Engineer: The target is a thioredoxin-like fold domain-containing protein from Deferribacterales: MVHIEVFYNGNVDRETPDIVENIKYKFGKNVNVKLYDTNETAIPEKYGIINPPVVVIDGKKVIKLSGKDSLEEIVTKAIF

The starting antibody Fv, numbered sequentially along each chain, is: VH: EVQLVQSGAEVKKPGESLKISCKGSGYTLFGHLIGWVRQMPGKGLEWMGIILPAIDEIRYSPSFQGQVTISADKSITTAYLQWSSLKASDTAMYYCARESYNEDDEYELLWGQGTLVTVSS VL: DIVMTQTPLSSPVTLGQPASISCRSSQSLARYKDTHYLSWLQQRPGQPPRLLIYEATNRSSGVPDRFSGSGAGTDFTLKISRVEAEDVGVYYCMQNLKTPYTFGGGTKVEIK

The two are predicted to dock like this:
Amino acid sequence: MVHIEVFYNGNVDRETPDIVENIKYKFGKNVNVKLYDTNETAIPEKYGIINPPVVVIDGKKVIKLSGKDSLEEIVTKAIF
Amino acid sequence: EVQLVQSGAEVKKPGESLKISCKGSGYTLFGHLIGWVRQMPGKGLEWMGIILPAIDEIRYSPSFQGQVTISADKSITTAYLQWSSLKASDTAMYYCARESYNEDDEYELLWGQGTLVTVSS
Amino acid sequence: DIVMTQTPLSSPVTLGQPASISCRSSQSLARYKDTHYLSWLQQRPGQPPRLLIYEATNRSSGVPDRFSGSGAGTDFTLKISRVEAEDVGVYYCMQNLKTPYTFGGGTKVEIK
Repeated sequence: MVHIEVFYNGNVDRETPDIVENIKYKFGKNVNVKLYDTNETAIPEKYGIINPPVVVIDGKKVIKLSGKDSLEEIVTKAIF
Repeated sequence: EVQLVQSGAEVKKPGESLKISCKGSGYTLFGHLIGWVRQMPGKGLEWMGIILPAIDEIRYSPSFQGQVTISADKSITTAYLQWSSLKASDTAMYYCARESYNEDDEYELLWGQGTLVTVSS
Repeated sequence: DIVMTQTPLSSPVTLGQPASISCRSSQSLARYKDTHYLSWLQQRPGQPPRLLIYEATNRSSGVPDRFSGSGAGTDFTLKISRVEAEDVGVYYCMQNLKTPYTFGGGTKVEIK
């Protein structure tokens, strides 16, 4: 099971929550996804200084979500 | 109760095509990984490849890439393993396996009963 | 590819005595919170494989407590505390950290 934390800025980003729901639907129990609004939950310092939206894979690999890179591609690569 | 039921034993000649099946019962293949495993007579287990049917993603083990085709039909909860031209060295037992996690996040690996394929001239 | 090396190839055991099987991976199988993506399978004669242990140490449902898994990183062990007649078969370690998934070569457990 791949463990994913997604951090987003809920004041300006309305897309990331819908993307996360689609990932949960497509991958089911292959992935455990936790979604955090940075206005309610700070990004842990161990992940470094990075601007949301950010994906953390298995508590180690930190990836900034870009407009063209899909979360689906990131999750697929992590599962396989 | 979830079961994987494989198609019956096959006796074939070299050069013939074959498609064997692995049907899930009890619920859908959605969100699960389905793999195919070869066991040659008197030998160990070998992963051939794995498919995630929900997104139609397939990974083959290198020695099987280009040798077989793995596919799935989500509408009938069935995965397939297919050869375009069988060889005598394809004589083996073939298992399907389903990798999943249950409601308590416990890992499960469910196995089909196996399909014996015999290829001889 | 992650290579799985399993020893011994054969383990003849007196009924009621312990058996121990070793598995070594070519790279660490640790991932999330040091969970190790190593499974142990049992294949009884004429039967498909069966999951015994997942994530190095967890017994699958219905597996007797005489089976235990241990190890970390690249070194893993399956122990059968008191071998019974029904434990005869071939045991495999398997990694599911990365595709292609890979098996150890197998260990035949038999009553001597």

Analyst: Every structure and every effect on binding here is a computational prediction, not a measurement.

Engineer: What happens in the first trial, with heavy I55→R and Y101→D?

Analyst: Predicted binding is far weaker. Heavy I55 originally rests against target K26, F27 and T76, while heavy Y101 contacts target M1 and K29 and hydrogen-bonds to the M1 backbone. The variant has no reliable pose. Charged side chains may suit these packing roles poorly, but neither replacement can be blamed alone.

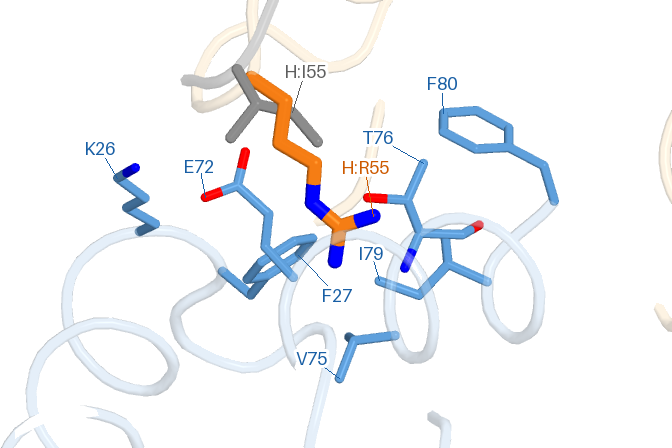
Heavy I55→R overlaid on the earlier pose near target K26, F27 and T76, with the old side chain gray, the new one orange and target residues blue. Throughout, dashed lines are the polar contacts of just the one model drawn; the text follows the consensus of the predictions, so the two can differ.

Engineer: What about heavy D105→E?

Analyst: Predicted binding is essentially unchanged, so aspartate stays. Both acids lie against target M1 from CDR-H3. The longer glutamate trades a salt bridge with target K29 for a hydrogen bond to N32, which may compensate.

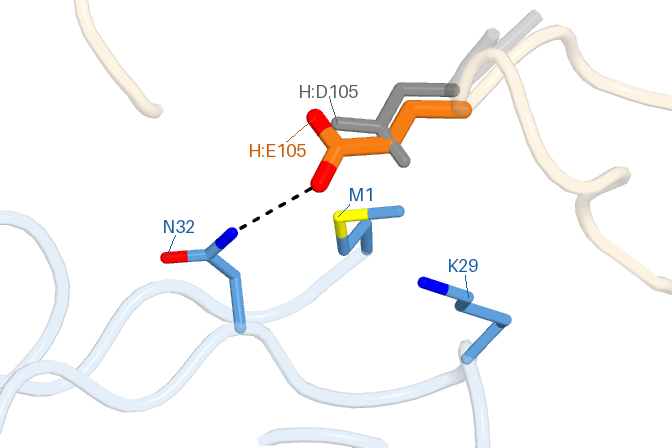
Heavy D105→E beside target M1, K29 and N32.

Engineer: And heavy F30→M, in CDR-H1?

Analyst: It ties in silico and is not kept. Phenylalanine contacts target Y25 and K26, whereas methionine retains only Y25, suggesting that the aromatic ring is dispensable.

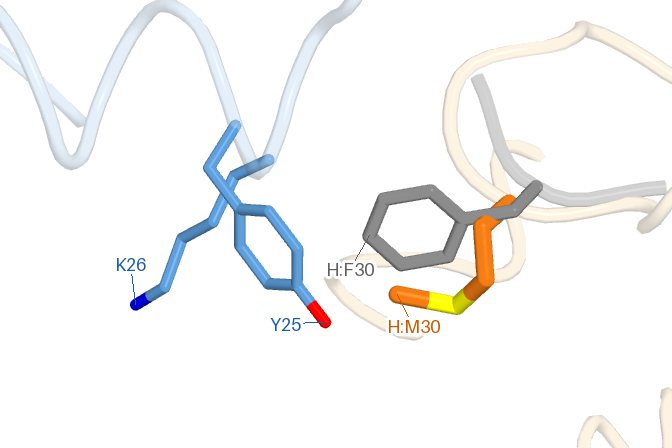
Heavy F30→M with target Y25 and K26.

Engineer: How does heavy I55→V fare?

Analyst: It outperforms the starting design in silico and becomes the parent sequence. This CDR-H2 position goes from contacting target K26, F27 and T76 to contacting F27 and E72. Heavy L33 and L52 also gain contact with target I79, and heavy A54 with target K26. Valine is still hydrophobic but one carbon smaller, which may let its neighbours settle closer.

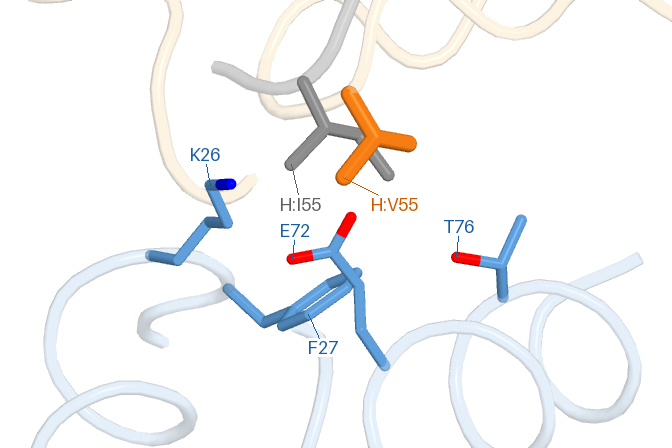
Heavy I55→V among target K26, F27, E72 and T76.

Engineer: What do light R31→Y and T99→L do together?

Analyst: They make predicted binding much weaker. In the parent sequence, light R31 in CDR-L1 forms a salt bridge with target D58 and a hydrogen bond to the A78 backbone. Light T99 in CDR-L3 sits against target F80 and hydrogen-bonds to its backbone. Losing the charge and the threonine hydroxyl could each matter, but the variant cannot be placed with confidence.

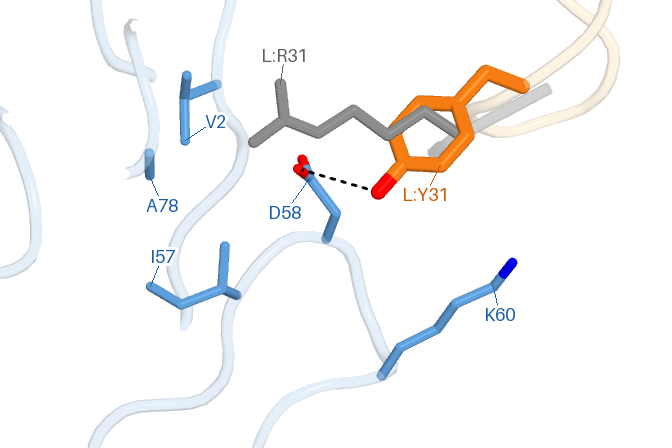
Light R31→Y near target D58, K60 and A78.

Engineer: Suppose heavy G31→E and L52→T come with light R31→W?

Analyst: That variant underperforms badly in silico. Beforehand, heavy G31 makes a backbone hydrogen bond with target N30, heavy L52 meets the hydrophobic target residues F27, I79 and F80, and light R31 pairs with target D58. With all these sites altered and no dependable pose, the cause stays unresolved.

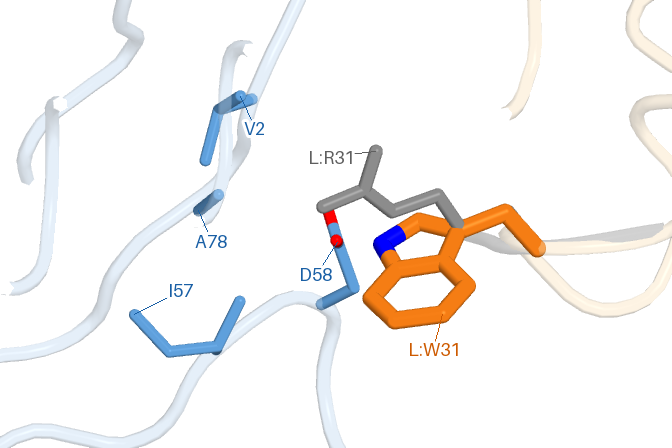
Light R31→W superimposed on the earlier pose, with target V2, I57, D58 and A78.

Engineer: How about heavy F30→L and R59→L with light Y32→P?

Analyst: Predicted binding is far weaker, and the new contacts are uncertain. In the parent sequence, heavy F30 only grazes target K26, heavy R59 lies against target F80, and light Y32 covers target H3 and D58. Proline removes an aromatic surface and could distort CDR-L1, though this trial does not isolate it.

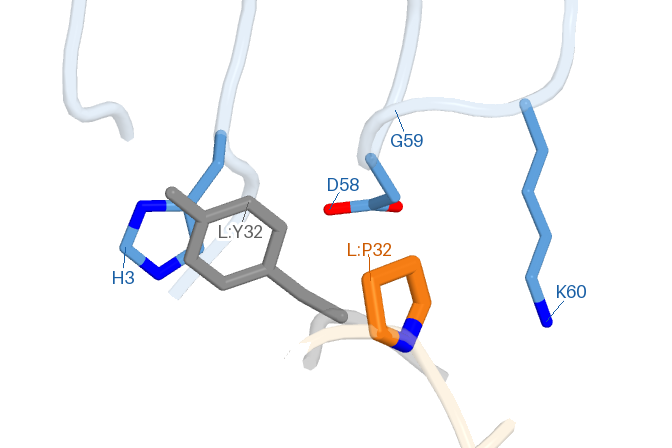
Light Y32→P laid over the earlier pose, near target H3 and D58.

Engineer: What does light K98→Q do?

Analyst: It leaves predicted binding about level, so lysine stays. Either residue only brushes target F80, so the charge at this CDR-L3 position seems to matter little.

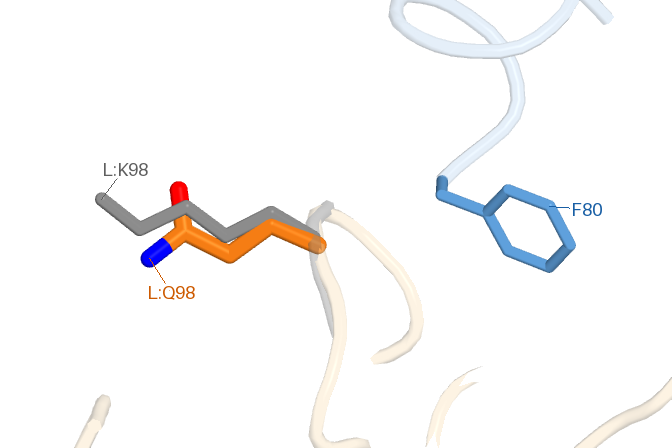
Light K98→Q next to target F80.

Engineer: And heavy H32→Y with N102→D?

Analyst: Predicted binding is stronger, and both join the parent sequence. Heavy H32 scarcely reaches target N30, whereas the tyrosine makes a backbone hydrogen bond with it. Heavy position 102 stays at the fringe of target K29, where a negative charge might add attraction. Either replacement, or both, could be responsible.

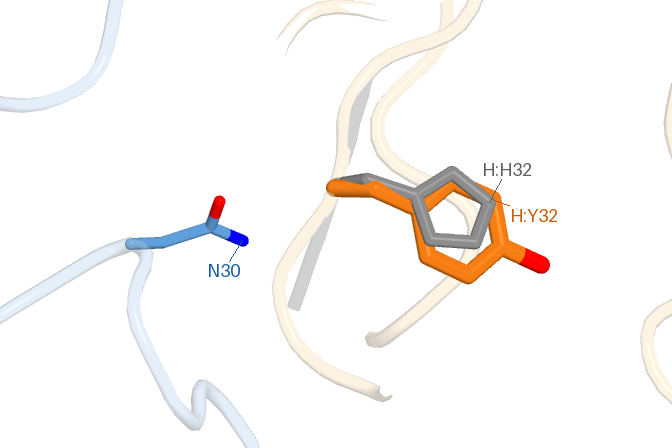
Heavy H32→Y beside target N30.

Engineer: What comes of heavy L52→V and R59→S?

Analyst: The pair underperforms the parent sequence by a wide margin in silico. Leucine spans target F27, I79 and F80, but valine reaches only F80, which serine also contacts as arginine did. The pose shifts, with heavy L33 losing target I79 and F80, and heavy V55 losing target K26. The shorter side chains together may leave this patch underfilled.

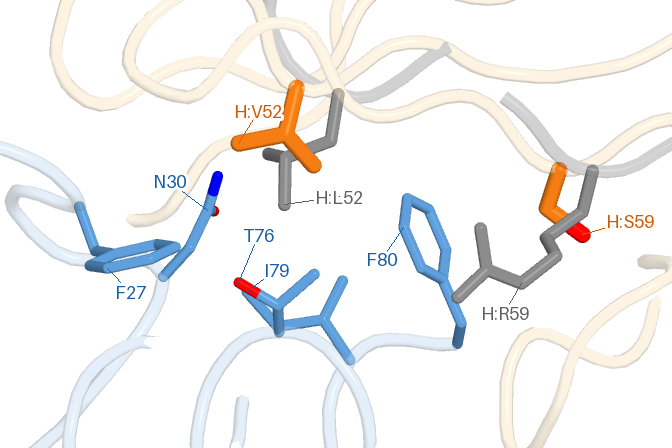
Heavy L52→V and R59→S around target F27, I79 and F80.

Engineer: What if light R31→Y is paired with K98→Q?

Analyst: Much weaker binding is predicted. Tyrosine still contacts target D58, but a hydrogen bond replaces the salt bridge, and the bond to the A78 backbone disappears. Light position 98 remains marginal to target F80. Because light K98→Q alone is neutral in an earlier parent sequence, R31→Y is the likelier cause. A rigid ring may fit here less well than flexible arginine.

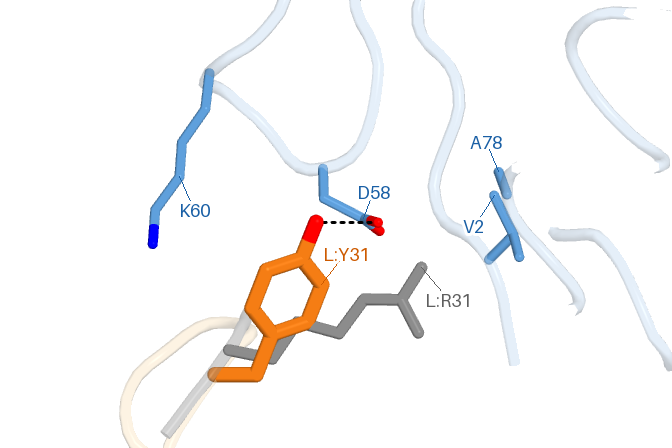
Light R31→Y with target V2, D58, K60 and A78.

Engineer: How does the charge reversal heavy E57→K turn out?

Analyst: It performs about the same in silico and is not carried forward. Both residues lie along target T76 and F80, suggesting that their carbon chains matter more than their charges.

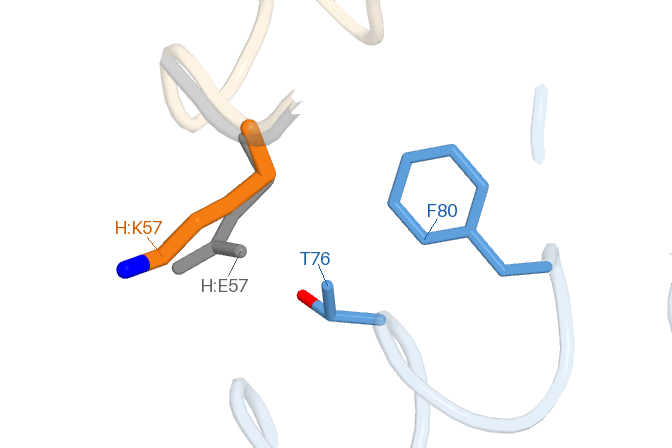
Heavy E57→K alongside target T76 and F80.

Engineer: And heavy D105→P?

Analyst: Predicted binding is weaker. Contact with target M1 survives, but the salt bridge to K29 goes. Glutamate loses that bridge without penalty, so the likelier explanation is that proline offers no substitute hydrogen bond, or that it constrains the loop.

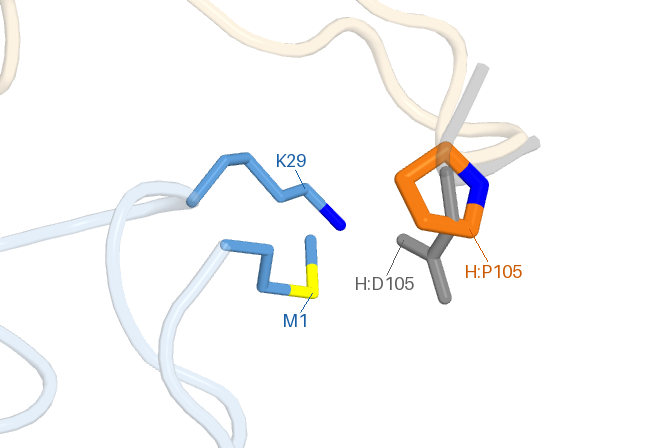
Heavy D105→P near target M1 and K29.

Engineer: What about heavy F30→T and I58→T with light Y37→A?

Analyst: This combination outperforms the parent sequence in silico, and all three are kept. Heavy position 30 goes from skimming target G28 and K29 to skimming K26 and G28. Heavy position 58 has no persistent target contact either way, and light position 37 loses a faint one with target M1. Heavy L52 also loses target F27, and light R31 loses its salt bridge while staying against target D58. These contacts do not explain the gain.

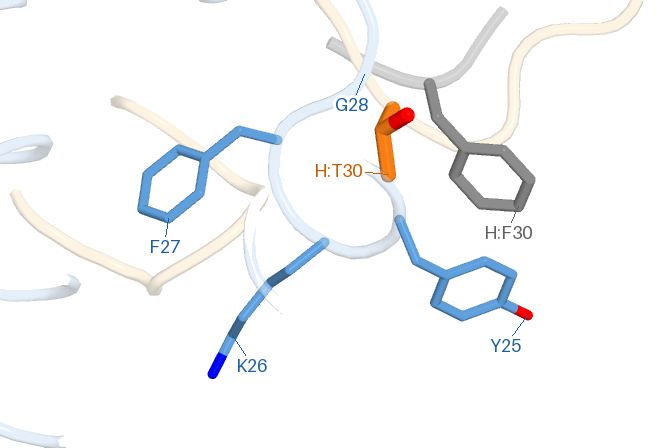
Heavy F30→T beside target Y25, K26, F27 and G28.

Engineer: How does heavy E57→N do with light R31→W and T99→W?

Analyst: It underperforms severely in silico. Heavy position 57 keeps target T76 and F80, but light position 31 moves from target D58 to M1. Light position 99 loses its hydrogen bonds to target F80 and hardly reaches it. Heavy L52 regains target F27, while heavy Y32 loses its bond to target N30. The tryptophans may be too bulky, though neither is tested alone.

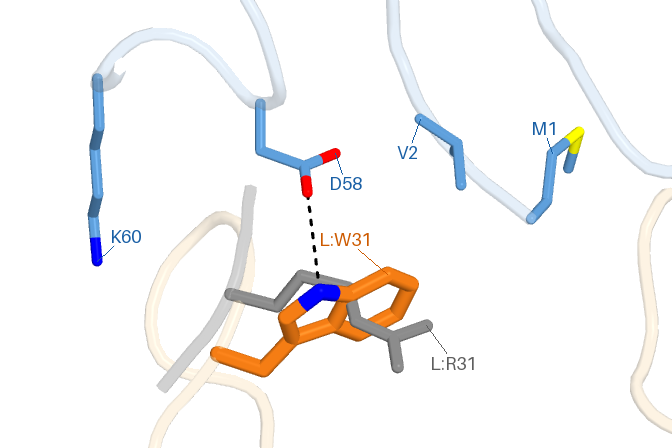
Light R31→W among target M1, V2, D58 and K60.

Engineer: Which design is best overall?

Analyst: The one carrying heavy F30→T, H32→Y, I55→V, I58→T and N102→D, plus light Y37→A. Its predicted binding is far stronger than the starting design's, and its interface is modelled with confidence. The sequence is: VH: EVQLVQSGAEVKKPGESLKISCKGSGYTLTGYLIGWVRQMPGKGLEWMGIILPAVDETRYSPSFQGQVTISADKSITTAYLQWSSLKASDTAMYYCARESYDEDDEYELLWGQGTLVTVSS VL: DIVMTQTPLSSPVTLGQPASISCRSSQSLARYKDTHALSWLQQRPGQPPRLLIYEATNRSSGVPDRFSGSGAGTDFTLKISRVEAEDVGVYYCMQNLKTPYTFGGGTKVEIK

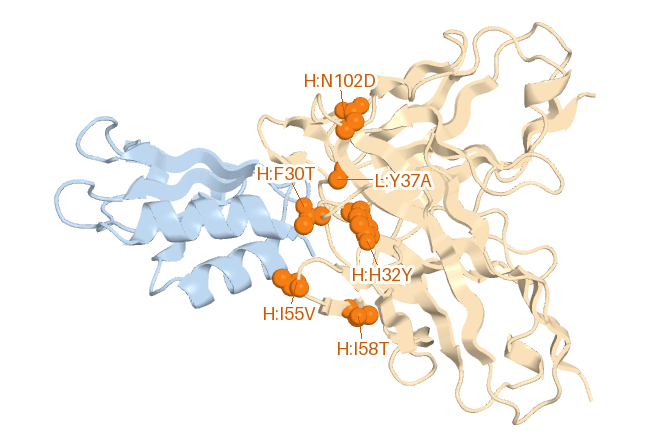
The final complex, with the target pale blue, the binder pale orange and side chains that differ from the start as orange spheres.

Engineer: So what does this target want from a binder?

Analyst: The predictions favor well-sized hydrophobic side chains over target F27, I79 and F80, supplied by heavy L33, I50, L52, A54 and V55, with valine preferred to isoleucine at 55. Target F80 also takes packing from heavy R59 and hydrogen bonds from light T99, while heavy 57 accepts either charge.

Around that patch, they favor backbone hydrogen bonds from heavy G31 and Y32 to target N30, aromatic heavy Y101 and an acid at heavy 105 against target M1, and light R31 and Y32 against target D58. Arginine seems preferable at light 31, although its salt bridge is not essential.

They disfavor proline at heavy 105 and aromatic rings at light 31. Combinations that shorten heavy 52 and 59, put charges at heavy 55 and 101, enlarge light 99 or place proline at light 32 also fare poorly in silico, though each replacement's share remains uncertain.